The target was a YopX protein domain-containing protein from Leptospira.

Target sequence: MVPDMAFTIRFRVWDKQEKEFSQKGFSLTLDGKLLKFGQPISNEDNYIVNSFTGLRDKYDKELFEEDIIEHTVAKGGNLTQHTGIIRYNNEHGAFYIENGPPLLQLFSIRKVGNPYENPILYDLYLKSKS

Starting binder sequence: MEEFELEDEDGRIVKIYARRYRNYYQLELFIKVDGEWVAIRLILYRDRRGRLRYRLTIQDDDEIIVYYF

Structure prediction before any mutation:
């Protein structure tokens, strides 16, 4: 982690019915409940909240929880491209690649999508891990 | 942001990626030494008091080493 860098608390909200990310009118309470225009939401299951990781990829794209990324691994005589999905690891208090290392340890990160805007990409990712 | 590939006369390949964020500069490079790849990231930033600081991260196989200056 780079000291003295500002941390920004941000999130994105996926609307399952409208099939889009929206920032309009959403807020989180201090205990993590989602509000819309300051009011409780009767259909909470319609929405998915993803946190900003505080990091950007090599093209300056913001990286959020559940983003699908590519990154480069240097090992022995090989440079290889790996695909991963960003998850928060509660045990270590940091964002990790699912079943992989901390996000901060990765090199040459490129955001390639997420499961909500890119369900076909996500399906291919899941098959590659089975 | 800019990406470059260089090859020295010994056949080493260096991939260089450089960018500027809000308050810091980042340089990542991949260099092949004796047939093995090493990834290196240098971050240069100014702390709250305006002092120039350095963070060096090196990945070699299963090791990640971080230096602060």
């Amino acid at each position: 982690m780079v000291p003295d860098m500002a941390f920004t608390i941000r999130f994105r909200v996926w609307d399952k019915q409208e099939k889009e990310f929206s920032q309009k009118g959403f807020s989180l309470t201090l205990d993590g409940k989602l509000l819309k225009f300051g009011q409780p939401i009767s259909n909470e299951d319609n929405y998915i909240v993803n946190s900003f990781t505080g990091l950007r990829d090599k093209y300056d794209k913001e990286l959020f929880e559940e983003d699908i990324i590519e990154h480069t691994v240097a090992k022995g005589g090989n440079l290889t491209q790996h695909t991963g999905i960003i998850r928060y690891n509660n045990e270590h208090g940091a964002f990790y690649i699912e079943n992989g290392p901390p996000l901060l340890q990765l090199f040459s990160i490129r955001k390639v999508g997420n499961p909500y805007e890119n369900p076909i990409l996500y399906d291919l990712y899941l098959k590659s891990k089975s | 942001m800019e990406e470059f590939e260089l090859e020295d006369e010994d056949g080493r390949i260096v991939k260089i990626y450089a960018r500027r964020y809000r308050n810091y500069y980042q340089l990542e490079l991949f260099i092949k030494v004796d047939g093995e790849w090493v990834a290196i990231r240098l971050i240069l930033y100014r702390d709250r008091r305006g002092r120039l600081r350095y963070r060096l991260t090196i990945q070699d196989d299963d090791e990640i080493i971080v230096y602060y200056f």

All structures and outcomes here were computed rather than measured, with each effect judged by comparing the predicted interfaces of two designs.

The first round made the swaps Y21F and V66T in the binder. Y21, in a loop, rested against the target's R56, while V66 on strand 6 had no lasting contact with the target. Predicted binding was essentially unchanged, so the starting design remained the baseline, the best design so far and the one on which new swaps were made. F21 lay against the target's R56 and D60, and T66 stayed out of contact. The tyrosine hydroxyl appeared dispensable in this setting.

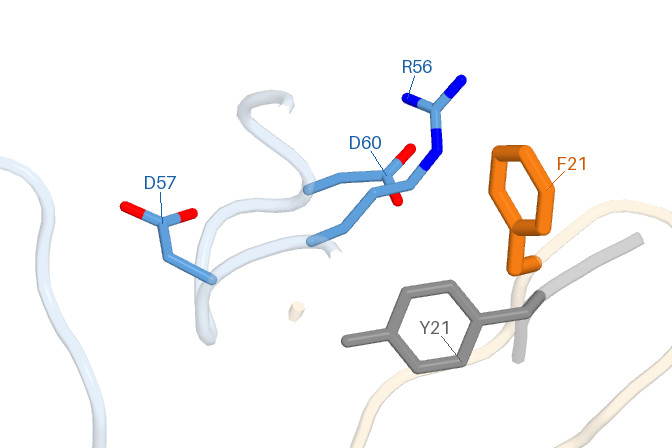
Binder swap Y21F beside target R56, D57 and D60, with the old side chain in gray, the new one in orange and target residues in blue. In every panel, a dashed line is a polar contact in that particular model; a bond that most other predictions lack is treated as absent in the text.

Round 2 paired R41K on strand 4 with T57V on strand 5. R41 had hydrogen-bonded to the backbone of target L106 and leaned on target F107, which T57 only grazed. The pair was predicted to improve binding and became the baseline. K41 kept the arginine's contacts and added a hydrogen bond to the backbone of target L104, while V57 settled against target Q105 and F107. Lysine's compact charged tip may fit these backbone carbonyls better, and valine offers an aromatic ring a more nonpolar neighbor than threonine does, but neither swap was tested alone.

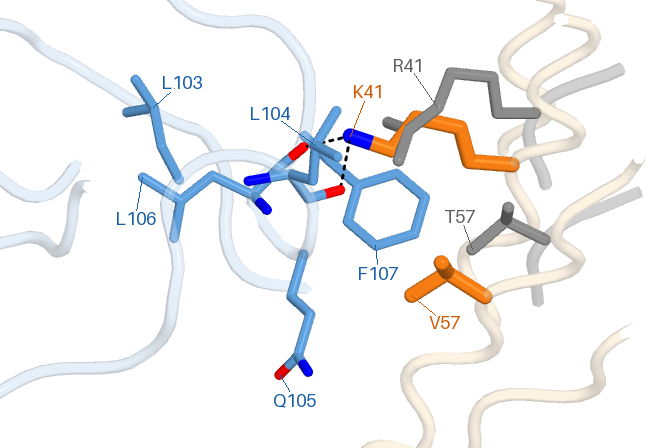
Binder swaps R41K and T57V with target L103, L104, Q105, L106 and F107.

In round 3 the swaps were N23E, in a loop, and E36R, on strand 4. N23 had touched target A6 and F7, hydrogen-bonding to the A6 backbone, and E36 had lain against target G76. Together they were predicted to strengthen binding, and both were carried forward. E23 took different partners, contacting target F52 and forming a salt bridge with target R56, while R36 simply kept the G76 contact. The new charge pair was a plausible source of the gain, despite bringing E23 near the target's negative E62, although a contribution from R36 could not be excluded.

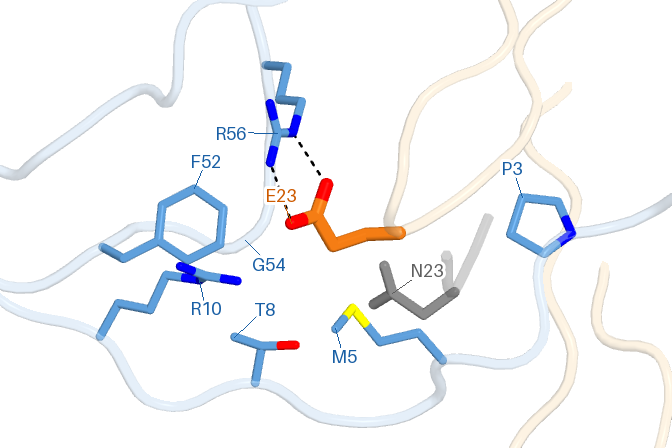
Binder swap N23E with target P3, M5, T8, R10, F52, G54 and R56.

Round 4 tried R20P and D62G. R20, on strand 2, had hydrogen-bonded to the backbone of target M1, and the loop residue D62 had formed a salt bridge with target K75. The combination was predicted to impair binding and was dropped. P20 made no consistent contact, and G62 traded the salt bridge for a main-chain hydrogen bond with target A74. Proline lacks the amide hydrogen used in strand pairing and may have disturbed the binder's sheet, though this round could not separate that from the lost contacts.

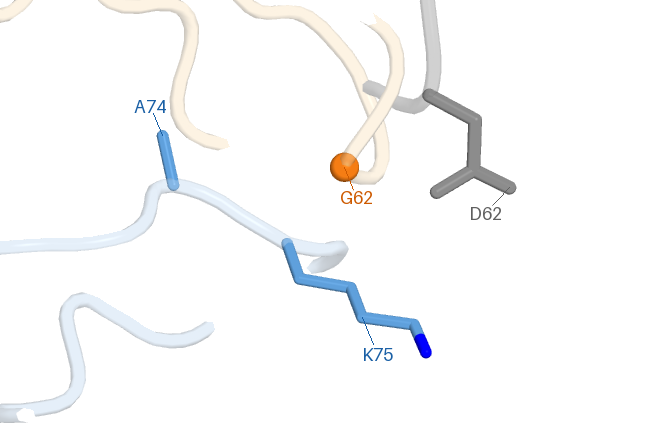
Binder swap D62G with target A74 and K75.

Round 5 made a single swap on strand 2, R19N, where the arginine had lain alongside target K58. It was predicted to improve binding and entered the baseline. N19 only brushed K58 and gained no new partner. The likely benefit was the removal of a positive charge from beside a target lysine.

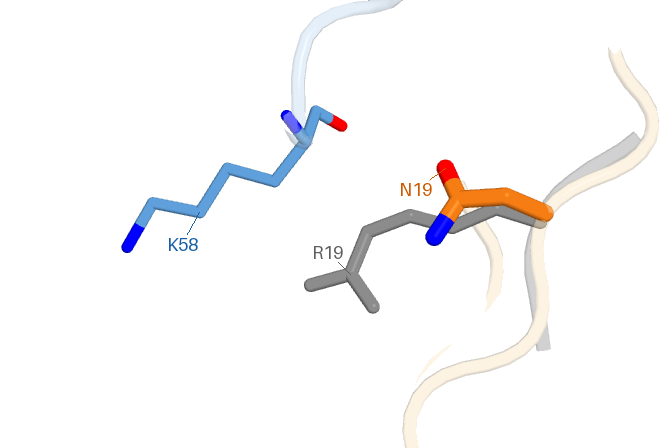
Binder swap R19N with target K58.

Round 6 combined E28N, R55Y and D61L. E28, on strand 3, had touched target F107 and hydrogen-bonded to both the backbone and side chain of target S108. R55, on strand 5, had contacted target L104, and the loop residue D61 had skimmed target A74, K75 and G76. These swaps were predicted to weaken binding greatly, and the baseline stood. N28 retained only the S108 backbone bond, Y55 met target P3 and L104, and L61 hardly reached target A74. The binder's salt bridges from E23 and D62 also disappeared. Shortening E28 and removing its charge may have mattered, but the blame could not be pinned on one swap.

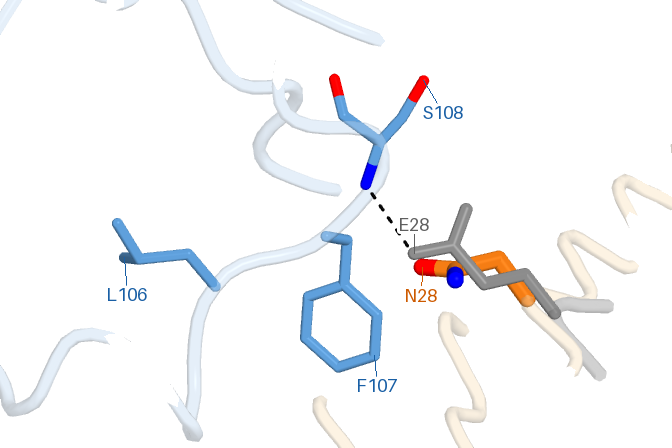
Binder swap E28N with target L106, F107 and S108.

W37L and D61W followed in round 7. On strand 4, W37 had spread across target A74, G77, N78 and L79 and shared a main-chain hydrogen bond with target G76, whereas D61 had only skirted that region. The variant was predicted to impair binding severely and was set aside. L37 still reached target G77, N78 and L79 but lost A74 and the hydrogen bond, and W61 rested on G76. Leucine was probably too small to hold this target turn in place, and a tryptophan at position 61 either failed to compensate or added harm of its own.

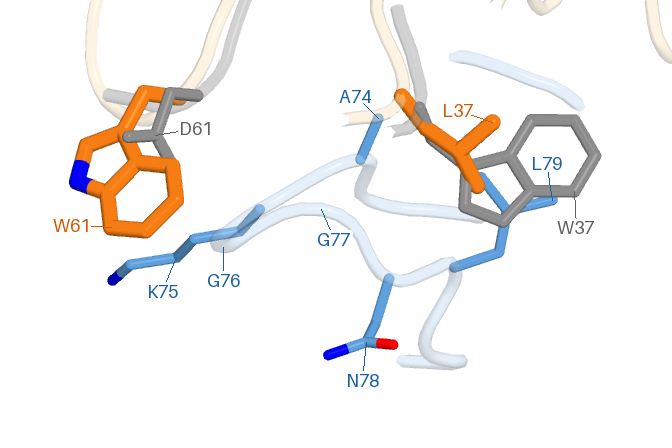
Binder swaps W37L and D61W with target A74, K75, G76, G77, N78 and L79.

Round 8 brought together Y17I, Y21F and I65R. Neither Y17 on strand 2 nor I65 on strand 6 had a stable target contact in the baseline, while Y21 touched target R56 and D60 and hydrogen-bonded to the backbone of target D57. The set was predicted to strengthen binding and became the new baseline. F21 lay against R56, D57 and D60 without the hydrogen bond, I17 just reached target S108, and R65 stayed clear of the target. Elsewhere, binder M1 came to rest on target K58 and Y59. The contacts did not clearly explain the gain, especially as Y21F had been part of a neutral pair earlier.

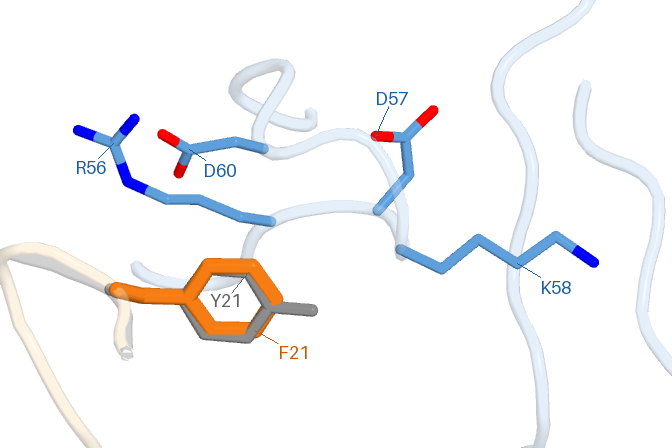
Binder swap Y21F with target R56, D57, K58 and D60.

Round 9 altered strand 3 with E28V and F30L. E28 had contacted target F107 and hydrogen-bonded to the backbone of target S108, and F30 had covered target T72, L79, F107 and S108. The swaps were predicted to weaken binding sharply and were not kept. The variant could not be placed reliably on the target, so its contacts were unknown. Losing a hydrogen-bonding group and a broad aromatic ring together presumably undermined the center of the interface.

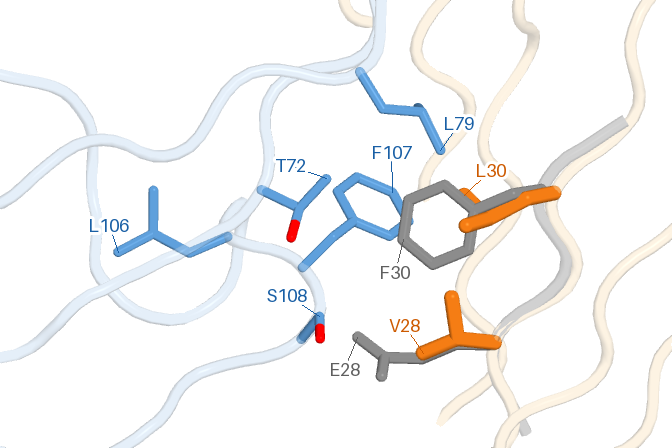
Binder swaps F30L and E28V, overlaid on the earlier design's pose, with target T72, L79, L106, F107 and S108.

In round 10 the loop swaps were F21Y and E23D. F21 had lain against target R56, D57 and D60, and E23 had held the salt bridge to R56. This pair was predicted to impair binding, leaving the baseline in place. Y21 recovered its hydrogen bond to the D57 backbone, but D23 touched target F7 instead of R56. Aspartate is one carbon shorter than glutamate, which suggested that the salt bridge needed reach as well as charge, although F21Y may have shared in the loss.

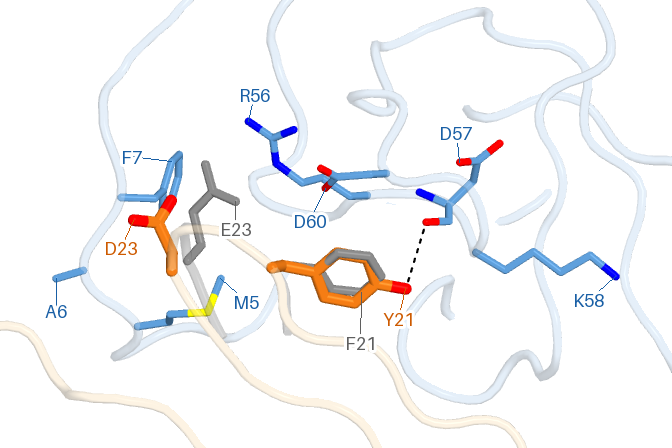
Binder swaps F21Y and E23D with target M5, A6, F7, R56, D57, K58 and D60.

Round 11 tested E28R alone, reversing the charge of the residue that touched target F107 and bonded to the backbone of target S108. The swap was predicted to weaken binding by a wide margin and was discarded. R28 hydrogen-bonded to the F107 backbone instead, and binder M1 lost its hold on target K58 and Y59. Arginine cannot stand in for glutamate as a hydrogen-bond acceptor, and its positive charge may also have been unwelcome near K58.

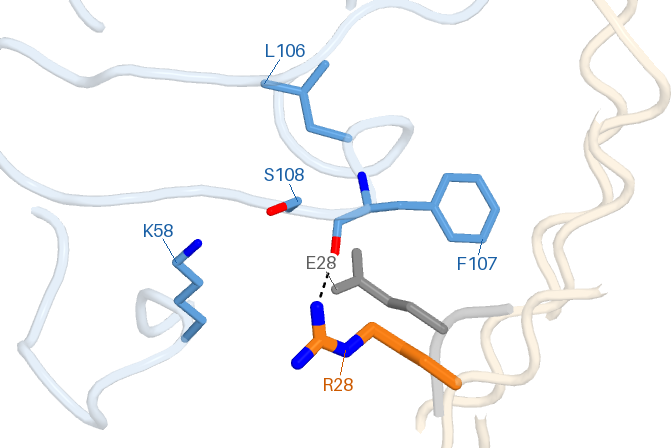
Binder swap E28R with target K58, L106, F107 and S108.

Round 12 introduced Q59M, D62G and V66T. Q59, on strand 5, had hydrogen-bonded to the backbone of target A74 and touched target F107. D62 had paired with target K75, and V66 by now contacted target Q105. Binding was predicted to stay about the same, and none of the swaps was adopted. M59 nestled against target V73, A74 and F107, G62 made a main-chain hydrogen bond with A74, and T66 hydrogen-bonded to Q105. The new interactions seemed to offset those given up. That D62G was tolerated here also pointed toward the proline as the trouble in round 4.

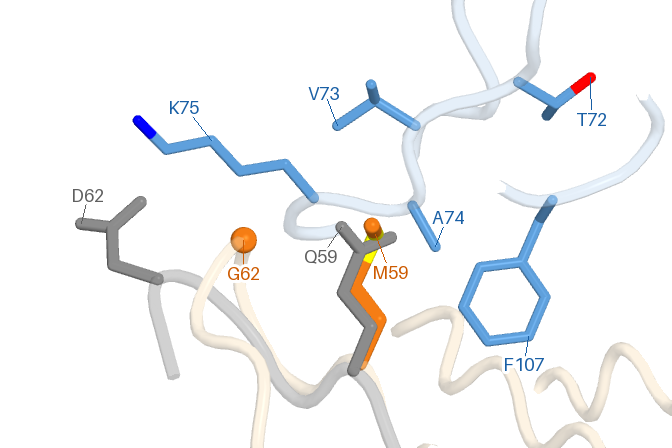
Binder swaps Q59M and D62G with target T72, V73, A74, K75 and F107.

Y24R, I43V and R46L made up round 13. The loop residue Y24 had sat against target M5 and L55 and hydrogen-bonded to the backbone of target R56. On strand 4, I43 had lightly touched target L104, and R46 had grazed target D4, M5 and A6. The swaps were predicted to impair binding heavily, so the baseline was retained. R24 made only glancing contacts, V43 had no steady partner, and L46 scarcely met target M5. Binder E23 also lost its salt bridge to R56. Removing the tyrosine was the likeliest cause, since the other replaced residues had been only loosely engaged.

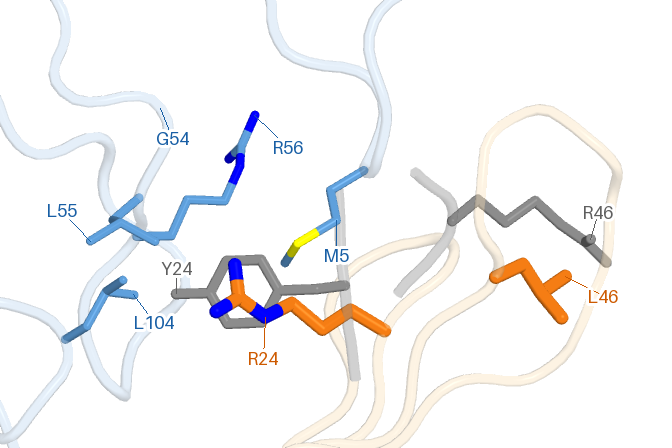
Binder swaps Y24R and R46L with target M5, G54, L55, R56 and L104.

Round 14 made only Y24W, replacing the tyrosine that touched target M5 and L55 and bonded to the backbone of target R56. This was predicted to weaken binding greatly and was not carried forward. W24 kept the M5 and L55 contacts, but the hydrogen bond vanished, as did the salt bridge from neighboring binder E23. An aromatic ring alone was apparently not enough, and tyrosine's size and hydroxyl probably helped position this loop against R56.

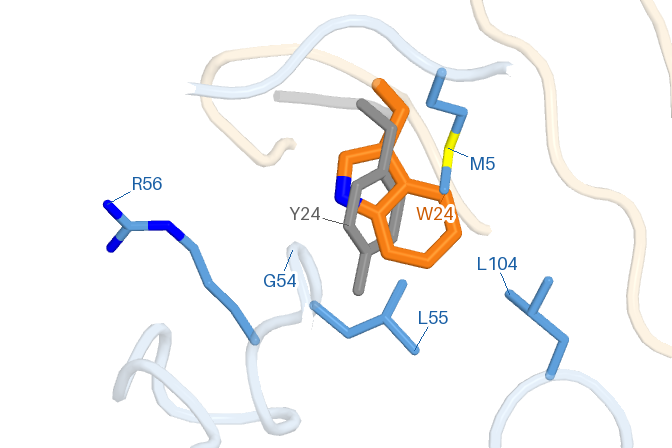
Binder swap Y24W with target M5, G54, L55, R56 and L104.

In round 15, Q59M was made by itself, removing the glutamine that bonded to the backbone of target A74 and touched target F107. Predicted binding showed no clear change, and the baseline stayed. M59 again contacted target V73, A74 and F107, while binder D62 picked up a main-chain hydrogen bond to A74. That bond and the added nonpolar contact may have made up for the lost amide.

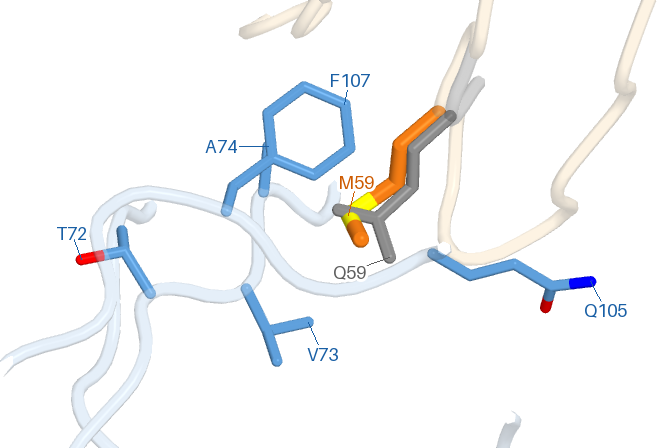
Binder swap Q59M with target T72, V73, A74, Q105 and F107.

Round 16 combined Y24F, F30V and D62L. Y24 had engaged target M5, L55 and the R56 backbone, F30 had spanned target T72, L79, F107 and S108, and D62 had paired with target K75. The combination was predicted to impair binding severely and was rejected. No dependable bound arrangement emerged from which to read new contacts. The swaps removed a hydroxyl, a large ring and a charge, any of which could have contributed.

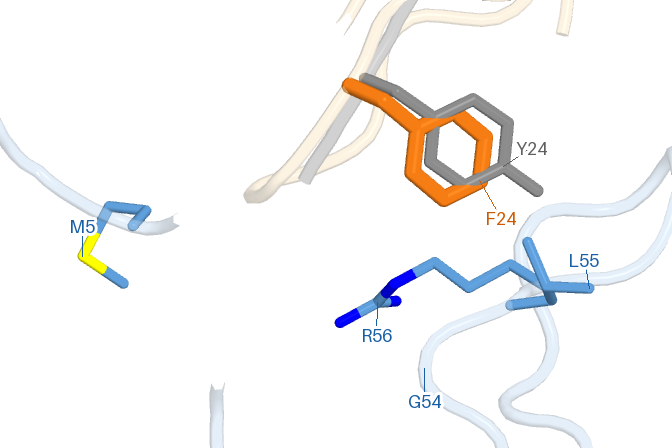
Binder swap Y24F with target M5, G54, L55 and R56.

The best design overall was the baseline set in round 8, carrying Y17I, R19N, Y21F, N23E, E36R, R41K, T57V and I65R. Together these swaps were predicted to improve binding greatly over the start, and the interface was modelled with confidence.

Final binder sequence: MEEFELEDEDGRIVKIIANRFREYYQLELFIKVDGRWVAIKLILYRDRRGRLRYRLVIQDDDEIRVYYF

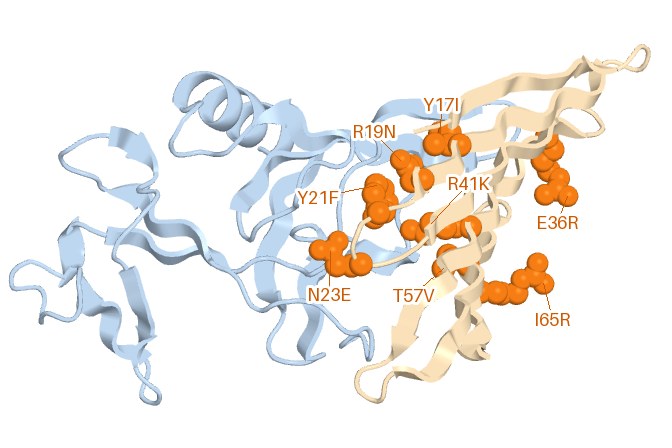
The whole final complex, with the target in pale blue, the binder in pale orange and side chains that differ from the start as orange spheres.

The predictions favored a binder that surrounded target F107 with nonpolar surface, from F30, A39 and V57, while hydrogen-bonding to the nearby target backbone through glutamate at position 28 and lysine at 41. On one side, they favored tryptophan at binder position 37 across the target turn from A74 to L79. On the other, they favored a binder loop gripping the region around target R56, with an aromatic ring at 21, a glutamate long enough for the salt bridge at 23, and tyrosine at 24. A small neutral residue suited binder position 19, beside target K58, while position 59 accepted either glutamine or methionine.

The clearest things to avoid in the binder, each tested alone, were arginine at 19 or 28 and tryptophan at 24. Smaller aliphatic side chains at 30 or 37, aspartate at 23 and proline in strand 2 were also disfavored by the predictions, though only ever in company with other swaps.